Designing a minibinder against a Synechococcus Rap1a domain protein

The target was a Rap1a immunity protein domain-containing protein from an unclassified Synechococcus.

Target sequence: MRNQSIKTLALLGGLLLATTTAKAENPYDPNSYWFGFTAGAGATLCQSVKAGIISKANGVSVFDGIRESFETDPKITEFKDDFLVAFQILKKSPDCNGVIE

Starting binder sequence: SRERRLLPERLEEFFERAAGPPPDPPDSLIDLFVDAFELADLSDEEILERLDGPFAREAFRAFKAARRRRKERERREEEEE

Structure prediction before any mutation:
């Protein structure tokens, strides 16, 4: 029951990155897309730091870069709220301790 | 709408109706993510062995695939010049 969110995030992350389909013909909700991107990338970065693949400092730097993109990139800044929702969920994950600030 | 708060179930229903997969993220975000893994100085196989669980492995593979697709497009564009 509680594990459904983790499995769904994994499915979303994998599906989001496997596509070459033109966006104009795609009925996907852009808010759901940017929520899933943040949740998927964030969970992966946190686990990569936990596994020693990426240093904590580099993990923090990548998260800061993602946040800055939502603040400054005109193509995605309108979805900053979706980023923030996923970010709050990631902050509560033990895997992300010390990586998300 | 209110249905966005139930994102996991919404996305499952959404994919059942959608004609195709979602688009790749911007190249700058792909590069930001993949560059962090390249600093590890490990092969993709070594990274995949260390990642805990299928979720992280799938996301890693997907970001790497997106990077390869972008590089292939750039190579084709250069050859067409």
């Amino acid at each position: 029951m509680r594990n459904q969110s983790i499995k769904t995030l994994a499915l979303l992350g994998g599906l989001l990155l496997a596509t070459t389909t033109a966006k104009a013909e795609n009925p996907y909700d852009p808010n759901s897309y940017w929520f899933g991107f943040t949740a998927g990338a964030g969970a992966t970065l946190c686990q990569s730091v936990k596994a020693g693949i990426i240093s904590k400092a580099n993990g923090v730097s990548v998260f800061d870069g993602i946040r800055e993109s939502f603040e400054t990139d005109p193509k995605i800044t309108e979805f900053k709220d979706d980023f923030l929702v996923a970010f709050q969920i990631l902050k509560k994950s033990p895997d992300c301790n010390g990586v998300i600030e | 709408s209110r249905e966005r708060r139930l994102l996991p179930e919404r996305l499952e229903e959404f994919f059942e109706r959608a004609a195709g997969p979602p688009p790749d993220p911007p190249d700058s975000l792909i590069d930001l993510f993949v560059d962090a893994f390249e600093l590890a100085d490990l092969s993709d196989e070594e990274i995949l062995e260390r990642l805990d669980g299928p979720f992280a492995r799938e996301a890693f593979r997907a970001f790497k695939a997106a990077r390869r697709r972008r590089k292939e497009r750039e190579r084709r564009e250069e050859e067409e010049e």

All structures and binding outcomes described here were predicted by computation, and none was measured.

Round 1. The binder received F to Y at position 14, D to N at 24 and I to V at 47. Predicted binding was essentially unchanged. Neither design could be placed on the target with confidence, so there were no contacts to compare. The starting design remained the incumbent, the best so far.

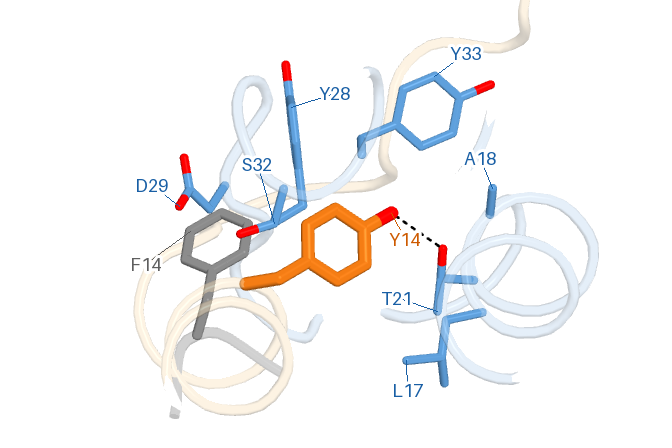
F to Y at position 14, with the old side chain gray, the new one orange and target residues, including Y28, S32 and Y33, blue. Throughout, dashed lines are the polar contacts of just the one model drawn; the description keeps to bonds found in a majority of the models.

Round 2. Swapping P to M at position 22, L to M at 32 and F to Q at 60 was predicted to weaken binding. With still no reliable pose, contacts could not explain the decline. The swaps were dropped.

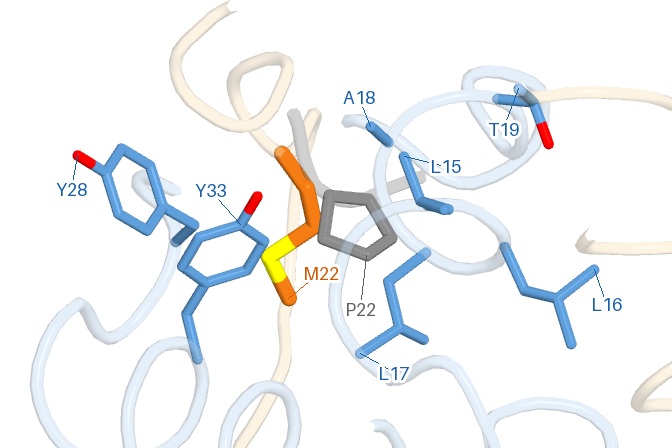
P to M at position 22, with target L17, Y28 and Y33.

Round 3. With F to Y at position 15, R to K at 50 and F to M at 55, predicted binding was much stronger, and a credible pose emerged. Binder K50, in helix 3, lay against target I53, while M55, in helix 4, met target L12, A39 and G40. Y15 made no consistent contact. Flexible methionine may have fitted that surface better than a rigid ring, but no swap was tested alone. All three entered the incumbent.

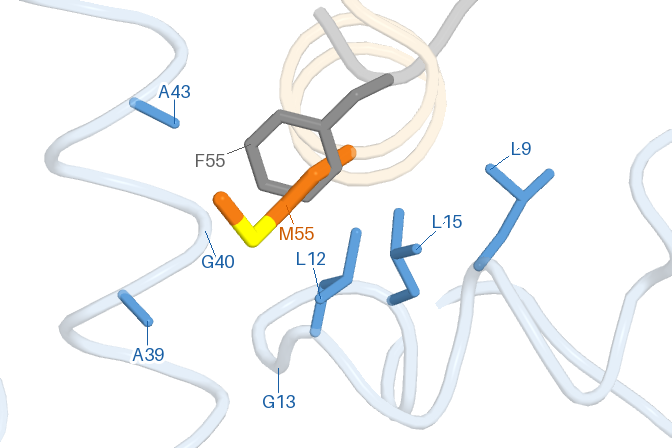
F to M at position 55, with target L12, A39 and G40.

Round 4. The combination of R to E at position 10, R to Q at 17 and A to L at 40 was computed to be highly unfavorable, leaving no dependable pose. Binder R10 had lacked a steady contact, R17 had grazed target K23, A24 and N26, and A40 had rested on target I53. Crowding by leucine or the loss of positive charge could have been responsible. The incumbent stood.

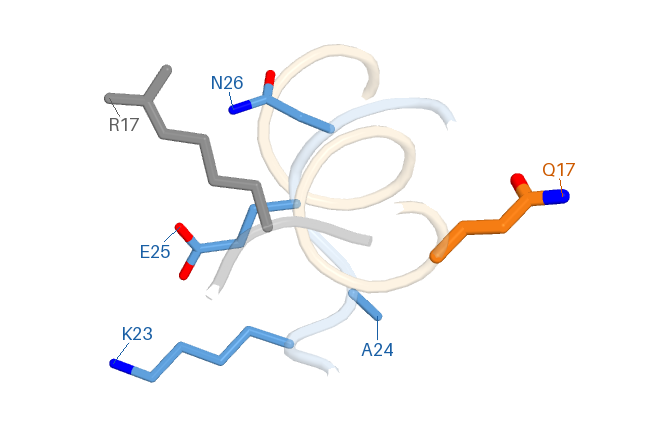
R to Q at position 17, with target K23, A24, E25 and N26.

Round 5. A single swap, F to G at position 14 in helix 1, was predicted to strengthen binding. The ring had only brushed target L16, and glycine only brushed target F35. However, the binder shifted, bringing its L7, P8 and L11 against target V85, F35 and A39, respectively. Removing a bulky, little-used side chain probably let these neighbors settle onto hydrophobic surface. G14 was carried forward.

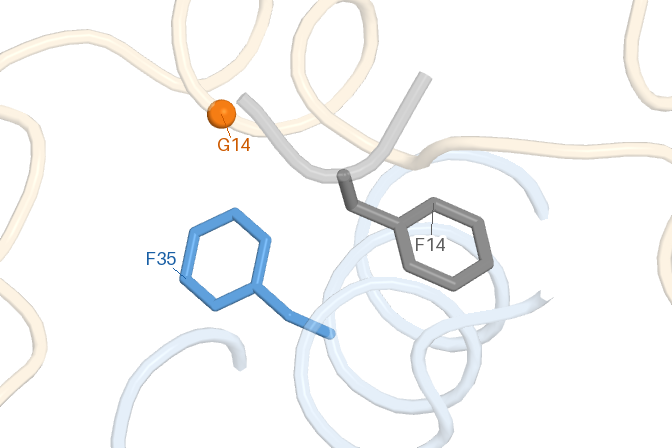
F to G at position 14, with target F35.

Round 6. Predicted binding was weaker after L to A at position 11, A to F at 36 and K to R at 50. Binder L11 had packed against target A39, I89 and L90, whereas alanine held no steady contact. F36 met target N58 and V62, where alanine had skimmed I54 and V62, and R50 still lay on target I53. The pose moved, and binder L7, P8 and Y15 lost contacts. Shortening L11 was a plausible, unproven cause, and the set was rejected.

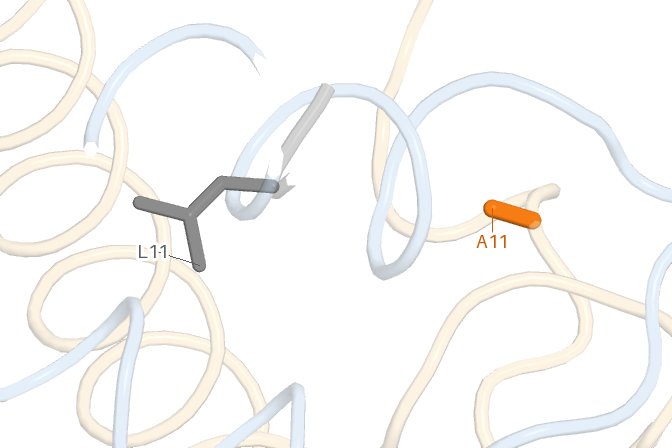
L to A at position 11, with no target residue close enough to be drawn.

Round 7. Swapping A to L at position 56 in helix 4 was computed to be unfavorable. Alanine had sat against target A43 and T44, its backbone hydrogen-bonded to T44. Leucine touched A43 and Q47 but lost that bond. The displaced binder gained contacts with target W34 and K7 while giving up those made in round 5. The site apparently had little room for a larger side chain, and A56 stayed.

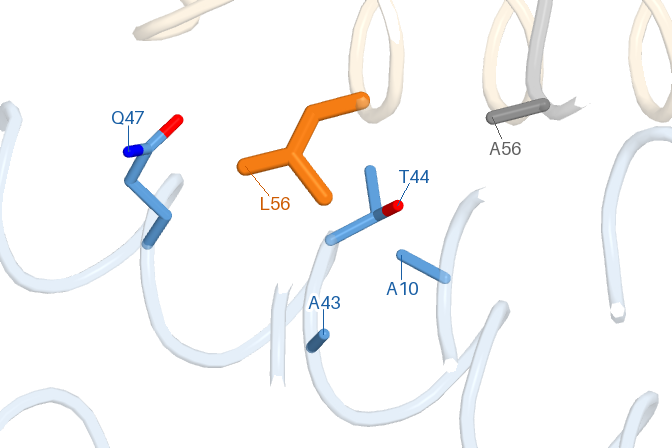
A to L at position 56, with target A43, T44 and Q47.

Round 8. The swap of P to K at position 8, in the binder's first loop, was predicted to weaken binding. Proline had lain against target F35, but lysine found no stable partner, and binder L7 came away from target V85. A compact nonpolar ring probably suited the aromatic surface better than a long charged chain. P8 was retained.

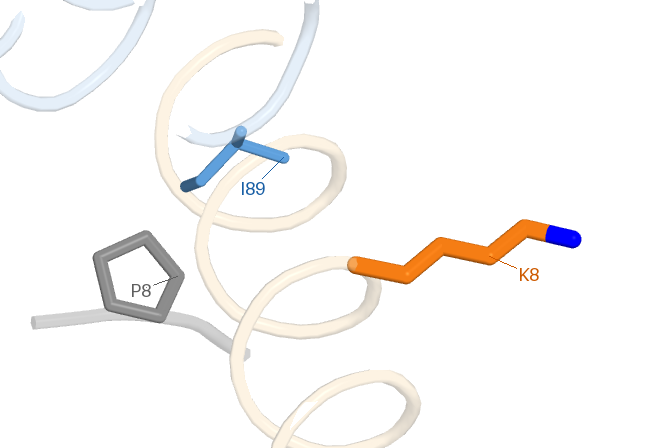
P to K at position 8, with target I89.

Round 9. With F to S at position 33 in helix 2, predicted binding was far weaker. Phenylalanine had covered target A41, T44 and L45, and the serine variant could not be confidently placed. A small polar side chain presumably left this largely nonpolar patch unfilled. The incumbent kept F33.

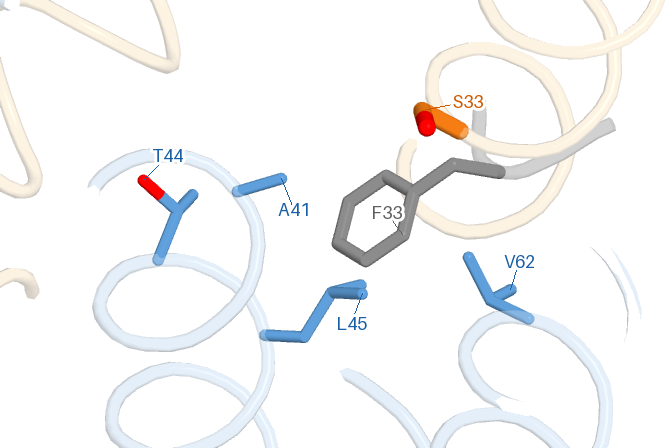
F to S at position 33, with target A41, T44, L45 and V62.

Round 10. Changing R to V at position 5, in the first loop, was computed to be unfavorable. Neither residue touched the target consistently, so direct contacts offered no explanation. The pose nevertheless shifted, adding contact between binder M55 and target G40 but losing those gained in round 5. The swap was discarded.

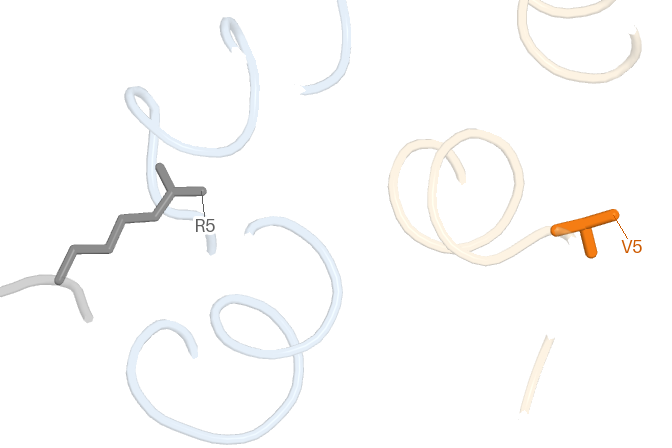
R to V at position 5, with no target residue near enough to be shown.

Round 11. Swapping M to L at position 55 left predicted binding about level. Methionine had contacted target A39, while leucine met G40 and A43, and binder L7, P8 and L29 lost contacts as the pose moved. Either aliphatic side chain seemed acceptable on this surface of small residues. M55 remained.

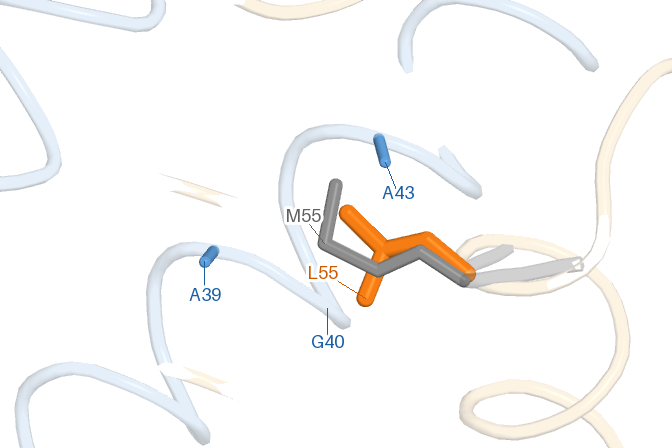
M to L at position 55, with target A39, G40 and A43.

Round 12. The swap of G to T at position 53, in the loop before helix 4, was predicted to strengthen binding. Glycine had hydrogen-bonded to target Q47 through its backbone, and threonine also bonded to Q47, in a shifted pose. Its hydroxyl suited a glutamine partner, and its branched side chain may have steadied the loop. T53 joined the incumbent.

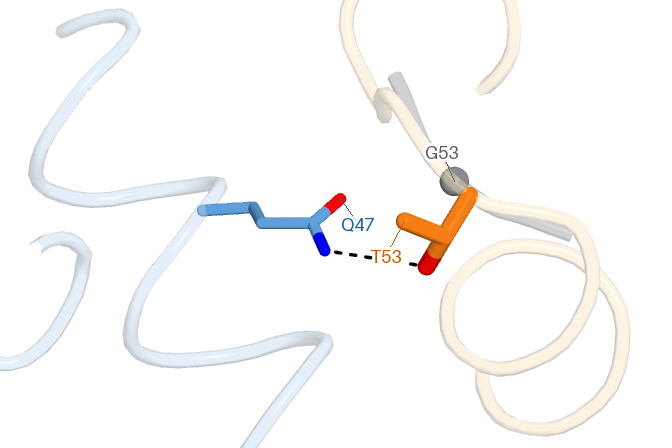
G to T at position 53, with target Q47.

Round 13. Tried alone, P to M at position 22 was computed to be roughly neutral. Both loop residues packed against target Y28 and Y33, suggesting that either nonpolar group could serve these rings. The pose shifted, and a backbone hydrogen bond between binder G20 and target N26 disappeared. The incumbent was unchanged.

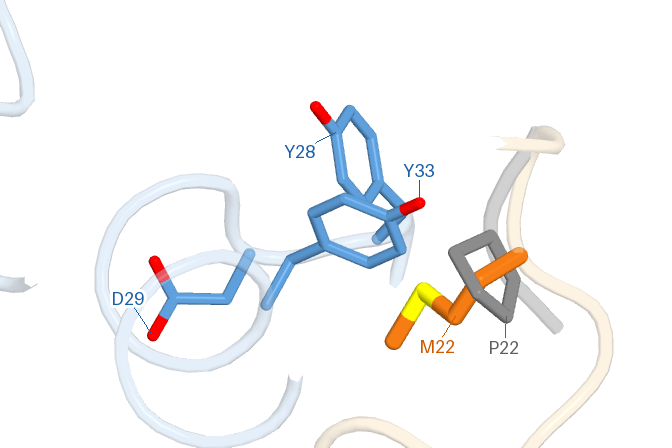
P to M at position 22, with target Y28, D29 and Y33.

Round 14. Predicted binding became much weaker with L to R at position 51. This loop leucine had packed against target T44 and Q47, and arginine left no trustworthy pose. Although those partners were polar, the site probably needed nonpolar packing against their carbon atoms and could not accommodate a long charged group. L51 was kept.

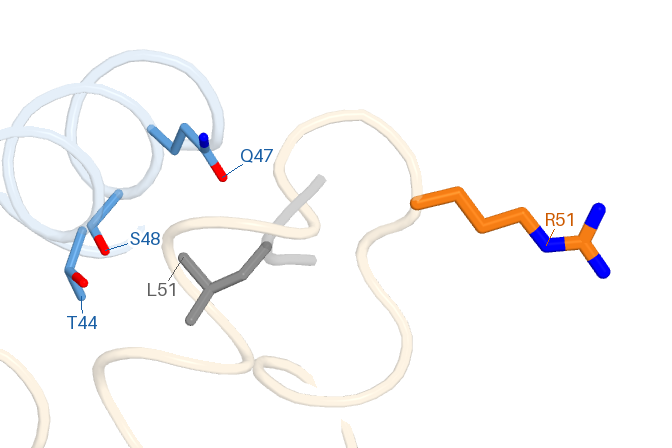
L to R at position 51, with target T44, Q47 and S48.

Round 15. Together, A to P at position 36, D to E at 52 and E to R at 78 were computed to be favorable. In helix 2, P36 packed against target V62, which alanine had only grazed. E52 kept the backbone hydrogen bond to target Q47 and added a salt bridge to target K50, though it remained near the like-charged target D95. Position 78 had no steady contact before or after. The shifted pose lost binder G20's bond to target N26 and binder F37's contact with target T44. Closer packing and glutamate's longer reach may both have helped, but their effects were not separated. All three swaps were adopted.

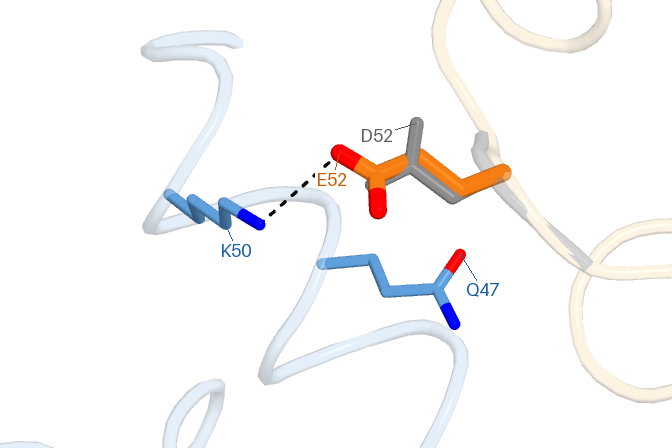
D to E at position 52, with target Q47 and K50.

Round 16. Swapping L to V at position 11, A to W at 40 and A to M at 56 was predicted to weaken binding greatly. No convincing pose survived. Binder L11 had contacted target A39, I89 and L90, A40 had met I53, and A56 had met A43 and T44. Shortening the leucine or enlarging either alanine could have spoiled the fit, consistent with rounds 4, 6 and 7. None was retained.

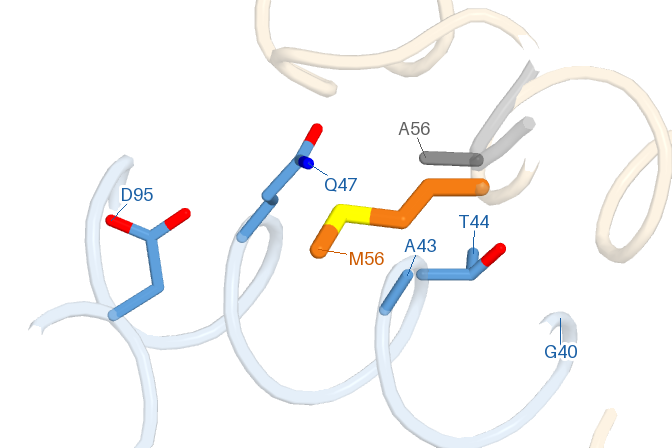
A to M at position 56, with target A43, T44 and Q47.

Round 17. After A to G at position 18 in helix 1, predicted binding hardly changed. Alanine had rested on target S32, whereas glycine lightly touched N26, S32 and Y33. The methyl group apparently contributed little, and the incumbent stood.

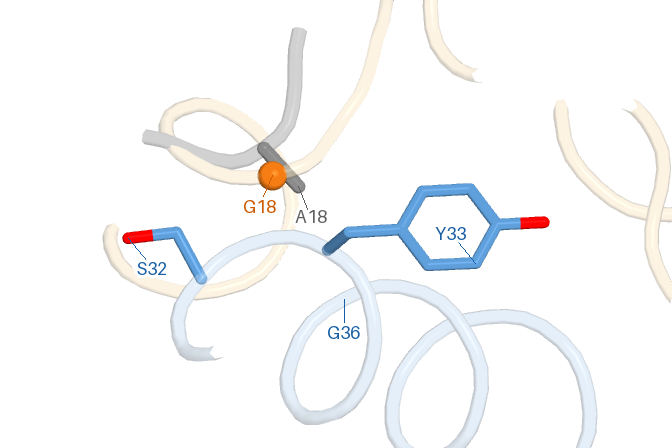
A to G at position 18, with target S32, Y33 and G36.

Round 18. The set of P to R at position 8, F to I at 33 and E to D at 52 was computed to be about neutral. Binder R8 lost proline's contact with target F35. I33 packed against target F37 and I66 instead of A41, T44 and L45. D52 kept the bond to target Q47, losing both the salt bridge and the close approach to D95. Binder P36 and F37 gained contacts, while Y15, L51 and A56 each lost one. These changes may have offset one another, and isoleucine, unlike serine, still supplied hydrophobic packing. The swaps were not adopted.

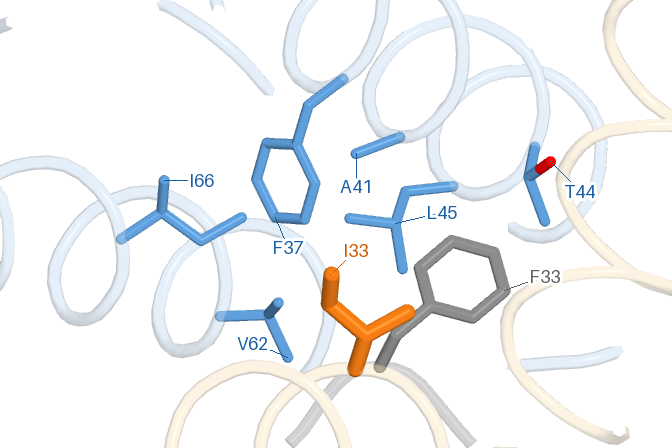
F to I at position 33, with target F37, A41, T44, L45 and I66.

The best design was the incumbent from round 15, carrying G14, Y15, P36, K50, E52, T53, M55 and R78. Its interface was confidently modelled, and its predicted binding was much stronger than that of the start.

Final binder sequence: SRERRLLPERLEEGYERAAGPPPDPPDSLIDLFVDPFELADLSDEEILEKLETPMAREAFRAFKAARRRRKERERREREEE

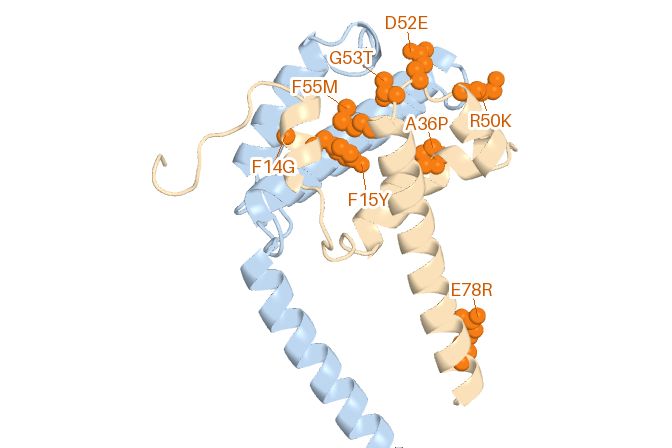
The final complex, with the target pale blue, the binder pale orange and side chains that differ from the start as orange spheres.

Overall, the predictions favored a binder that laid nonpolar side chains along the target helix from S32 to S48 and onto its neighbors. Single swaps most strongly supported a sizable hydrophobic residue at binder position 33, over target A41, T44 and L45, and leucine at 51, against T44 and Q47. They also favored alanine at 56, glycine at 14 and, less firmly, proline at 8, while 55 accepted methionine or leucine. In the final model, binder L7 and L11 covered the target patch around V85, I89 and L90. Binder P22, P23, P25, P26 and L29 met the target's aromatic Y28, Y33, W34 and F37, and binder F37, A40, L42, I47 and K50 gathered around target I53.

Among polar residues, the predictions favored threonine at binder position 53, bonded to target Q47, and arginine at 5, which in the final model formed salt bridges with target D29 and D82. Binder E52 paired with target K50 but was not shown to be essential. The changes to avoid were a small polar residue at 33, a long charged one at 51 and added bulk at 56. On the weaker evidence of combined swaps, the predictions also argued against shortening binder L11 or enlarging binder A40.